The target was acylphosphatase from Rhodobacterales: MTRAADPDPFRPAGAVPLLITGSLADDGFLDWIRHRAGVLDLQAEIRRLSPTAIRVTVAGPDPLIWAMEAACSLGPAGVLVEDIAREPRQ

The starting antibody Fv, with heavy (HC) and light (LC) chains each numbered sequentially, was: VH: EVQLVESGGGLVQPGGSLRLSCAASGFTSSNDYDHWVRQAPGKGLEWVASIILNKGKISYADSVKGRFTISADTSKNTAYLQMNSLRAEDTAVYYCARTVKEQPSSKKPPPEPLEIYWGQGTLVTVSS VL: DIQMTQSPSSLSASVGDRVTITCRASQSGSPMTAWYQQKPGKAPKLLIYSGPFLASGVPSRFSGSRSGTDFTLTISSLQPEDFATYYCQQYGPRSMTFGQGTKVEIK

Backbone model:
Amino acid sequence: MTRAADPDPFRPAGAVPLLITGSLADDGFLDWIRHRAGVLDLQAEIRRLSPTAIRVTVAGPDPLIWAMEAACSLGPAGVLVEDIAREPRQ
Amino acid sequence: EVQLVESGGGLVQPGGSLRLSCAASGFTSSNDYDHWVRQAPGKGLEWVASIILNKGKISYADSVKGRFTISADTSKNTAYLQMNSLRAEDTAVYYCARTVKEQPSSKKPPPEPLEIYWGQGTLVTVSS
Amino acid sequence: DIQMTQSPSSLSASVGDRVTITCRASQSGSPMTAWYQQKPGKAPKLLIYSGPFLASGVPSRFSGSRSGTDFTLTISSLQPEDFATYYCQQYGPRSMTFGQGTKVEIK
Repeated sequence: MTRAADPDPFRPAGAVPLLITGSLADDGFLDWIRHRAGVLDLQAEIRRLSPTAIRVTVAGPDPLIWAMEAACSLGPAGVLVEDIAREPRQ
Repeated sequence: EVQLVESGGGLVQPGGSLRLSCAASGFTSSNDYDHWVRQAPGKGLEWVASIILNKGKISYADSVKGRFTISADTSKNTAYLQMNSLRAEDTAVYYCARTVKEQPSSKKPPPEPLEIYWGQGTLVTVSS
Repeated sequence: DIQMTQSPSSLSASVGDRVTITCRASQSGSPMTAWYQQKPGKAPKLLIYSGPFLASGVPSRFSGSRSGTDFTLTISSLQPEDFATYYCQQYGPRSMTFGQGTKVEIK
């Protein structure tokens, strides 16, 4: 509604922080994550923490977040995902 | 047209050994996962082992650790299950399965399916 | 160490009935689920995958949902070809766990 006018740090209501761990250094992986979130019409903030850890914070309807969690658990051919977990909310 | 074909099943005595093969064709292999799943007579499905084809990362069910070894030959597109120290409870139909990962540059419409393929199974009977 | 507890273990139903099968995961938050149909002498057939998605060629009377650690397969109007055993599956990147199965039989 008033998203463009809100000066607060952006964290949509109901945002779910996901921690993805594994061998994740592939150059295309962040773009793959963005593509998947966009296709599911999810808001997503992606932060690479290291070559082995990425945080993806997603917001949207739970069935679509579920689909995003599942896709990231497998990942594309260029990476090896070892684990995905919801982090505690702030 | 993708296909998985198991072979190597048969009758073996307790304590014996058997080697199963899973020949794959039609796959664009990369970081796919090969699995062995078994089903004892009248029972449900039980995961046995998995291997990632291009780097050899391997996992086993507790019930088979130390007795079974999964391996793969990517040049032959074939996965193997070496079964040693066989027990009567290892009697089952053994299926191979493959989980196929999407390519990073894929433009497929969302969501891209998780593609898992199954063979038809091979019977292993462990009996005196 | 995720375990899947599937219920019921068997049920009897008539053509046209709504059928619901539930799996409960021993740990919360695992997103990778699938449902399979298996007929005697055949390999499992994928019905539902990657959470809620219907596999290609599977009729729309099949659907999957989740609530917390519970995952549900629903058949909205049972057909003669649906009499089979159904398995839920949950997995991590390198392992799989199956429920014990639900046999759906003709009443």

All structures here were predicted, and every binding outcome was computed from them rather than measured.

## Trial 1: HC L114A

HC L114A, in CDR-H3, left predicted binding about the same, so the starting sequence remained the working design. The leucine had rested against target L74, whereas alanine made no lasting contact. LC M32 picked up L74 in the new model, which may have compensated for the shorter side chain.

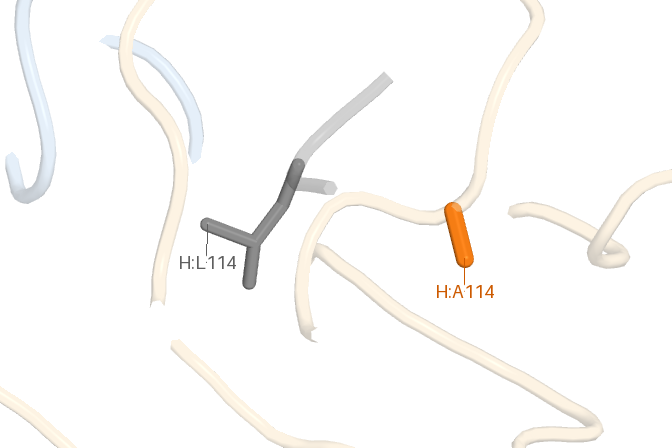
HC L114A is shown with the old binder laid onto the new pose, the old side chain gray and the new one orange; target residues, blue in close-ups, are too distant to appear here. Throughout, dashed lines are the polar contacts of just the one model drawn; the description keeps to bonds found in a majority of the models.

## Trial 2: HC K55F, K57R and K101R

With HC K55F and K57R in CDR-H2 and HC K101R in CDR-H3, computed binding went up, and all three entered the working design. HC K55 had lacked a steady partner, but phenylalanine lay against target S23, G78, V79 and L80. HC R57 kept the contact with target L80 and added a salt bridge to E82.

HC R101 retained the lysine's packing on target L74, P76 and A77 and its hydrogen bonds to the P76 and V79 backbone, then added one to the L74 backbone. Arginine's broad guanidinium group can reach several carbonyls at once, which probably suited this loop. The credit could not be divided among the three mutations.

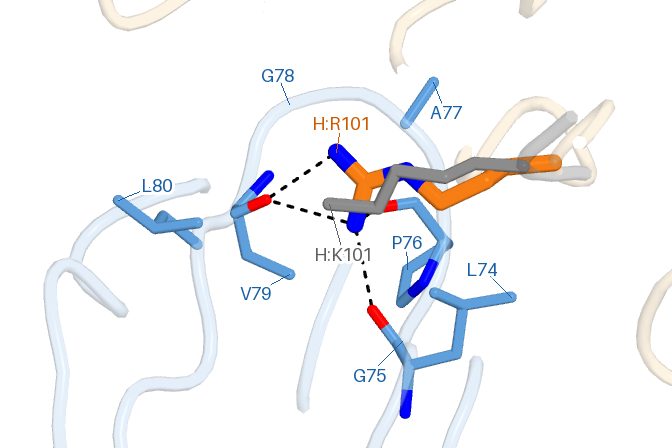
HC K101R is shown beside target residues L74 through L80.

## Trial 3: HC P113F

The CDR-H3 mutation HC P113F scored about level with the working design and was not kept. Proline had only grazed target R36, and phenylalanine merely brushed R36 and L74, while LC M32 lost its contact with target L74. The larger ring apparently found no surface to settle on.

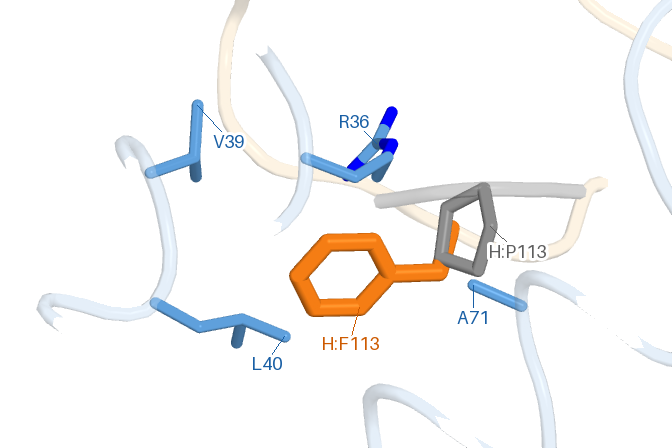
HC P113F is shown with target R36, V39, L40 and A71.

## Trial 4: HC R101Y, HC P111L and LC F53Y

Predicted binding was far weaker with HC R101Y and P111L in CDR-H3 and LC F53Y in CDR-L2, and the set was dropped. Beforehand, HC R101 had bonded to the target's loop backbone, HC P111 had skimmed target R36, and LC F53 had leaned on target A67. The mutant could not be placed reliably, so its contacts were unknown. Losing the arginine was a plausible cause, though unproven.

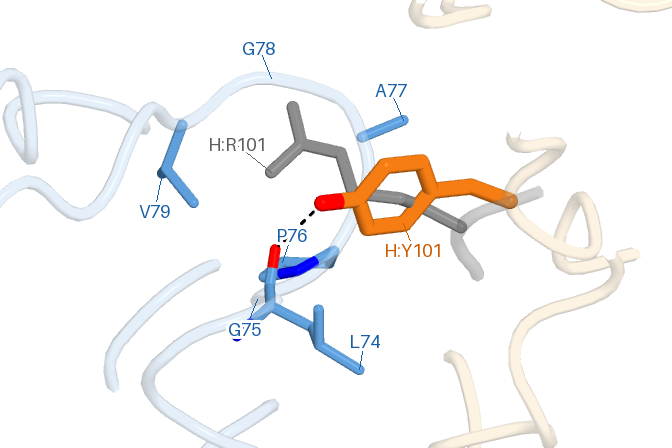
HC R101Y is shown with target residues L74 through V79.

## Trial 5: HC K107P

HC K107P, in CDR-H3, made no appreciable difference to computed binding, and the working design kept its lysine. That lysine had no consistent target contact, while proline sat against target H35. This added touch on a helix seemed to be worth little.

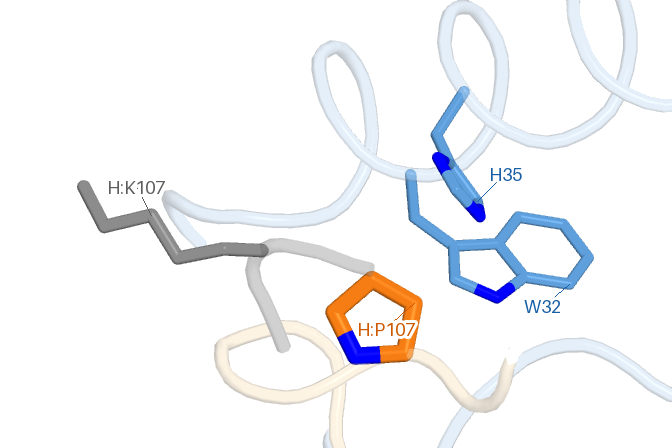
HC K107P is shown near target W32 and H35, with the old binder overlaid on the new pose.

## Trial 6: HC R101L, HC L114I and LC P31L

A variant carrying HC R101L and L114I in CDR-H3 and LC P31L in CDR-L1 scored far below the working design and was discarded. HC L101 still touched target L74, but the backbone hydrogen bonds and the packing on P76 and A77 were gone. HC I114 met target L74 as leucine had. LC L31 preserved the backbone hydrogen bond to target W66 but gave up E69 and I84. Leucine's side chain cannot donate hydrogen bonds, making HC 101 the likeliest source of the drop, although the LC losses may have contributed.

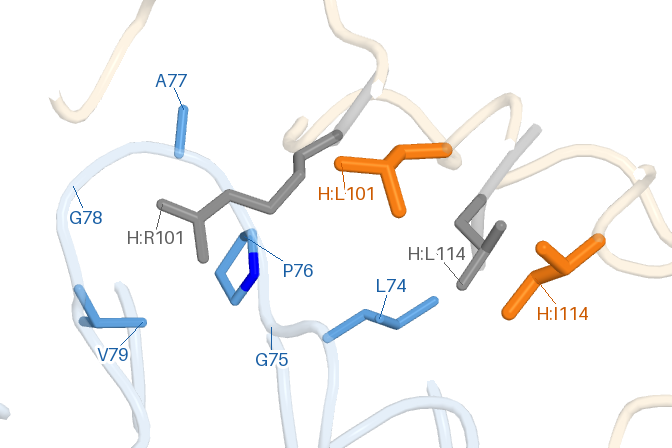
HC R101L and L114I are shown with target residues L74 through V79.

## Trial 7: HC I52Q, F55L and R101L

Computed binding went down sharply when HC I52Q and F55L in CDR-H2 were combined with HC R101L, so none was retained. HC Q52 lost the isoleucine's faint touch on target L80, HC L55 left the patch that phenylalanine had covered, and HC L101 held only target L74. The HC R57 salt bridge to target E82 and the HC E102 backbone bond to target A77 also disappeared, suggesting that the damage spread to neighbouring residues.

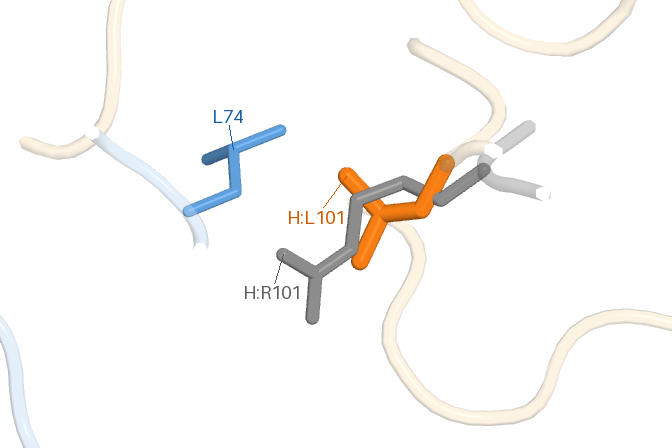
HC R101L is shown beside target L74, with the old binder superimposed on the new pose.

## Trial 8: HC D32T, HC R101T and LC R94N

HC D32T in CDR-H1, HC R101T and LC R94N in CDR-L3 together made predicted binding much weaker, and the working design stood. Neither residue at HC 32 engaged the target steadily. HC T101 touched target L74 and G75 but was presumably too short to reproduce the arginine's hydrogen bonds. LC N94 gave up a salt bridge to target E82, so either lost arginine could have mattered.

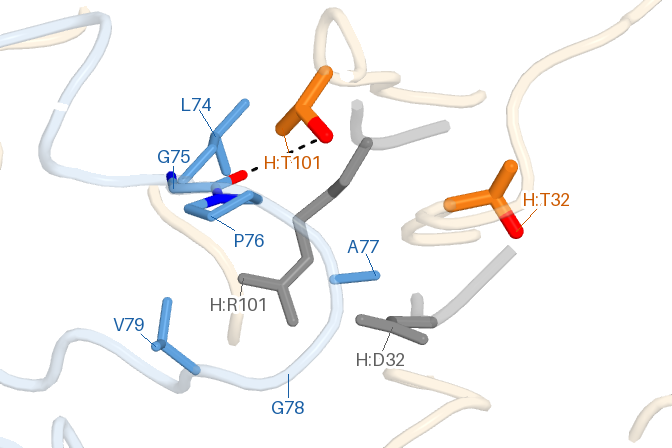
HC R101T and D32T are shown with target residues L74 through V79.

## Trial 9: HC P104F

Computed binding held steady with HC P104F in CDR-H3, which was not adopted. Proline had packed against target P76 and A77, whereas phenylalanine lay on target D31, W32 and H35. Exchanging one patch for another appeared to be an even trade.

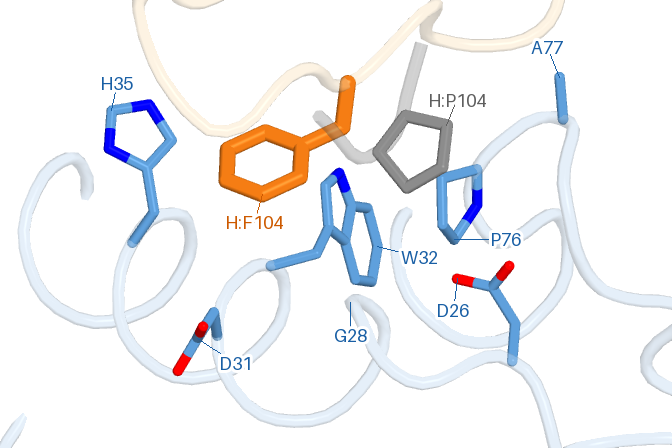
HC P104F is shown among target residues including D31, W32, H35, P76 and A77.

## Trial 10: LC M32N

LC M32N, in CDR-L1, scored above the working design and was carried forward. Methionine had contacted target A70 and L74, while asparagine kept only A70, and LC P93 lost target V81. These contacts did not explain the gain. A smaller polar residue may simply have been easier to accommodate beside this helix.

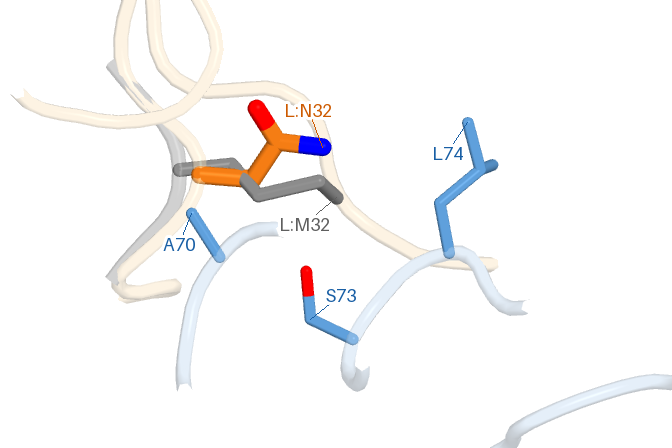
LC M32N is shown with target A70, S73 and L74.

## Trial 11: LC P93R

Predicted binding was weaker after LC P93R in CDR-L3, so the proline stayed. It had packed against target E82, while arginine only skimmed E82, D83 and I84. Despite those acidic neighbours, the new positive charge formed no salt bridge. Proline's compact ring and restricted backbone probably fitted this strand better.

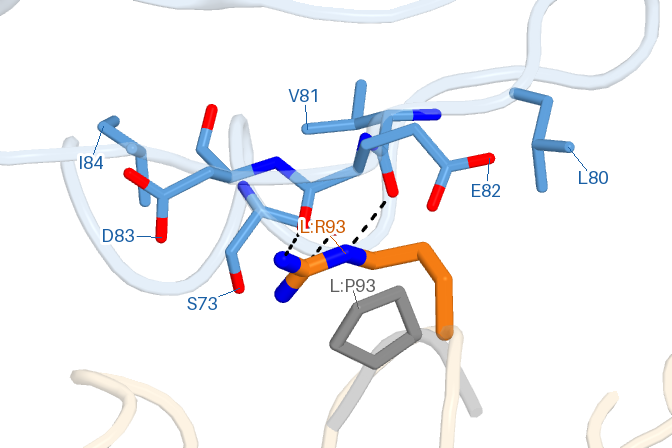
LC P93R is shown with target S73 and L80 through I84.

## Trial 12: HC E102W, LC P31F and LC G51R

Combining HC E102W in CDR-H3, LC P31F in CDR-L1 and LC G51R in CDR-L2 sent computed binding down, and the set was left behind. HC W102 kept the packing on target W32 and the backbone bond to A77, and added P76, but lost the glutamate's hydrogen bond to W32 and salt bridge to R36. LC F31 lost all of the proline's contacts, including the backbone bond to target W66. LC R51 packed against target W66, which glycine had scarcely reached. The whole pose also shifted, making the drop hard to assign to any one mutation.

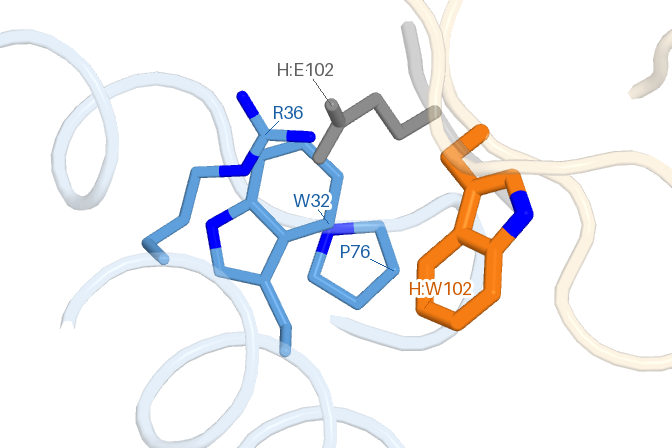
HC E102W is shown with target W32, R36 and P76.

## Trial 13: LC N32P

LC N32P scored below the working design, which kept its asparagine. Both residues touched target A70, but neighbouring LC P31 lost its backbone hydrogen bond to target W66 and its packing on E69 and A70. Consecutive prolines may have constrained CDR-L1 in a shape that matched the helix less well.

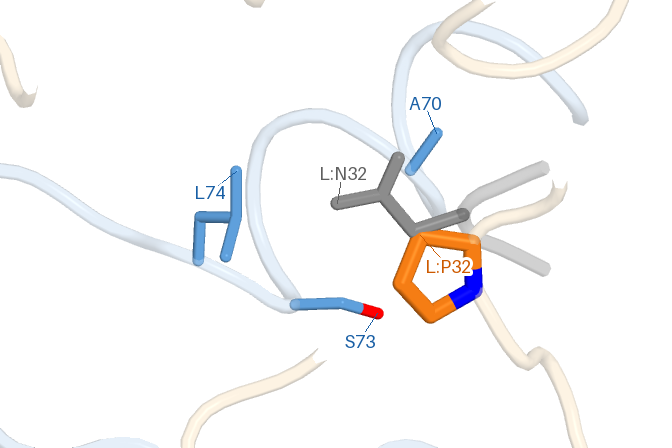
LC N32P is shown beside target A70, S73 and L74.

## Trial 14: HC N31Y

With HC N31Y in CDR-H1, predicted binding was stronger, and the mutation joined the working design. The asparagine had touched target A77 in the starting model but no longer did so steadily. Tyrosine packed against A77, probably because its ring offered more reach and surface. That apparently outweighed the lost contact between LC P31 and target S73.

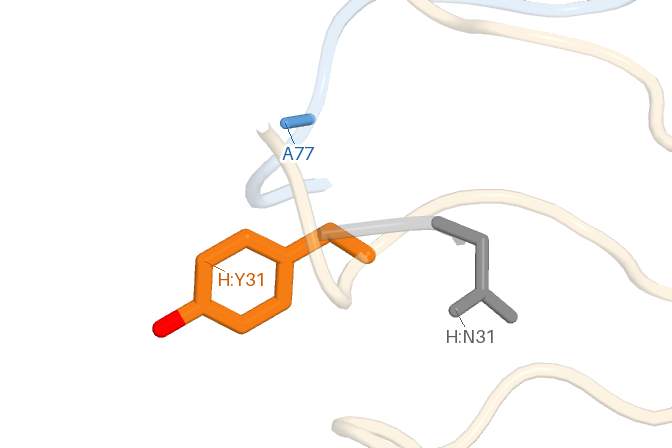
HC N31Y is shown near target A77, with the old binder overlaid on the new pose.

## Trial 15: HC Y31D, HC F55Y and LC P52A

Computed binding fell steeply with HC Y31D, HC F55Y and the CDR-L2 mutation LC P52A, and none was kept. HC D31 still touched target A77 and gained a hydrogen bond to the G78 backbone. HC Y55 bonded to the backbone of target G78 and V79 but stopped packing on S23 and G78. LC A52 only grazed target W66, where proline had covered W66 and A67, and HC P110 lost its backbone bond to target R36. The new hydrogen bonds perhaps failed to repay the lost contacts and the cost of removing water from polar groups.

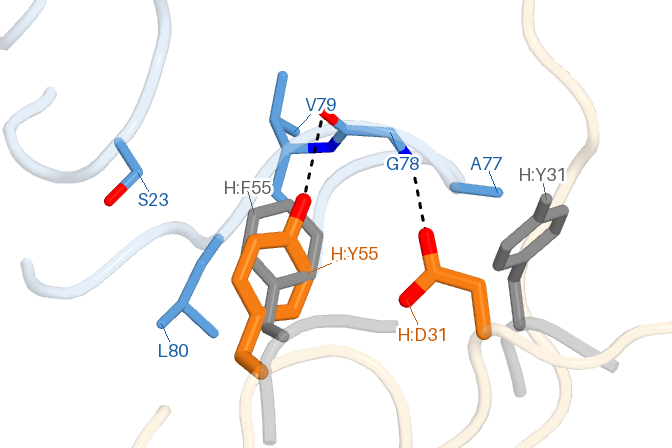
HC F55Y and Y31D are shown with target S23 and A77 through L80.

## Trial 16: HC P109D, HC P113F and LC P93R

HC P109D and P113F in CDR-H3, together with LC P93R, scored far below the working design and were not taken up. HC D109 loosened the proline's contact with hydrophobic target V39, HC F113 only brushed target R36, and LC R93 again gave up close packing on target E82. Elsewhere, HC Y31 lost target A77 and HC R101 lost its bond to target P76. On earlier designs, HC P113F alone had been neutral and LC P93R less costly, so HC P109D or the joint removal of three prolines may have deepened the loss.

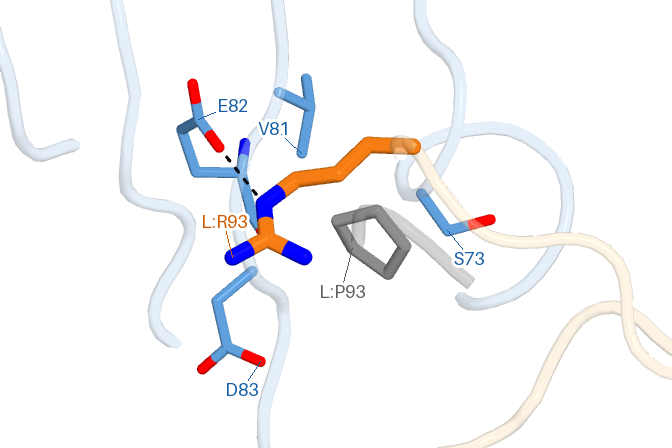
LC P93R is shown with target S73, V81, E82 and D83.

## The final design and what the predictions favored

The best design came from trial 14 and scored far above the start. It carried HC N31Y, K55F, K57R and K101R, plus LC M32N: VH: EVQLVESGGGLVQPGGSLRLSCAASGFTSSYDYDHWVRQAPGKGLEWVASIILNFGRISYADSVKGRFTISADTSKNTAYLQMNSLRAEDTAVYYCARTVREQPSSKKPPPEPLEIYWGQGTLVTVSS VL: DIQMTQSPSSLSASVGDRVTITCRASQSGSPNTAWYQQKPGKAPKLLIYSGPFLASGVPSRFSGSRSGTDFTLTISSLQPEDFATYYCQQYGPRSMTFGQGTKVEIK

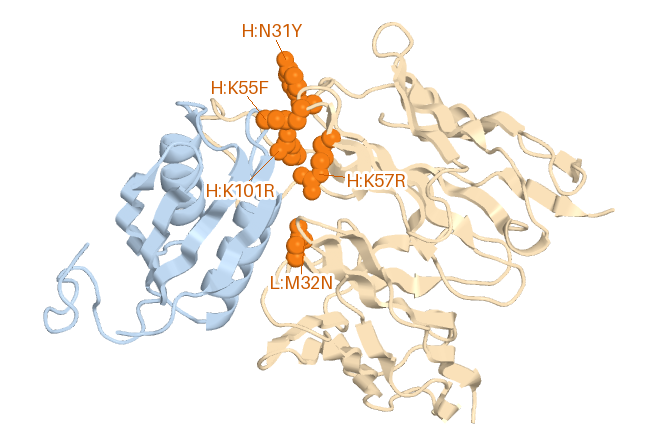
The final complex is shown with the target pale blue, the binder pale orange and the side chains that differ from the start as orange spheres.

The predictions favored a binder that gripped the target from L74 to E82. Arginine at HC 101 supplied hydrogen bonds to the backbone there, and every variant that replaced it scored far lower, though always alongside other mutations. Around it, the favored residues were tyrosine at HC 31 against target A77, phenylalanine at HC 55 over target S23 and G78 through L80, and arginine at HC 57 paired with target E82. Glutamate at HC 102 complemented target W32 and R36.

On the light chain, the models favored prolines at LC 31 and 52 against the target's W66 helix, asparagine at LC 32, and proline at LC 93 beside target E82. They argued against proline at LC 32, arginine at LC 93, and combinations that traded close packing for polar groups. Extra aromatic bulk at HC 104 or 113 brought no predicted gain.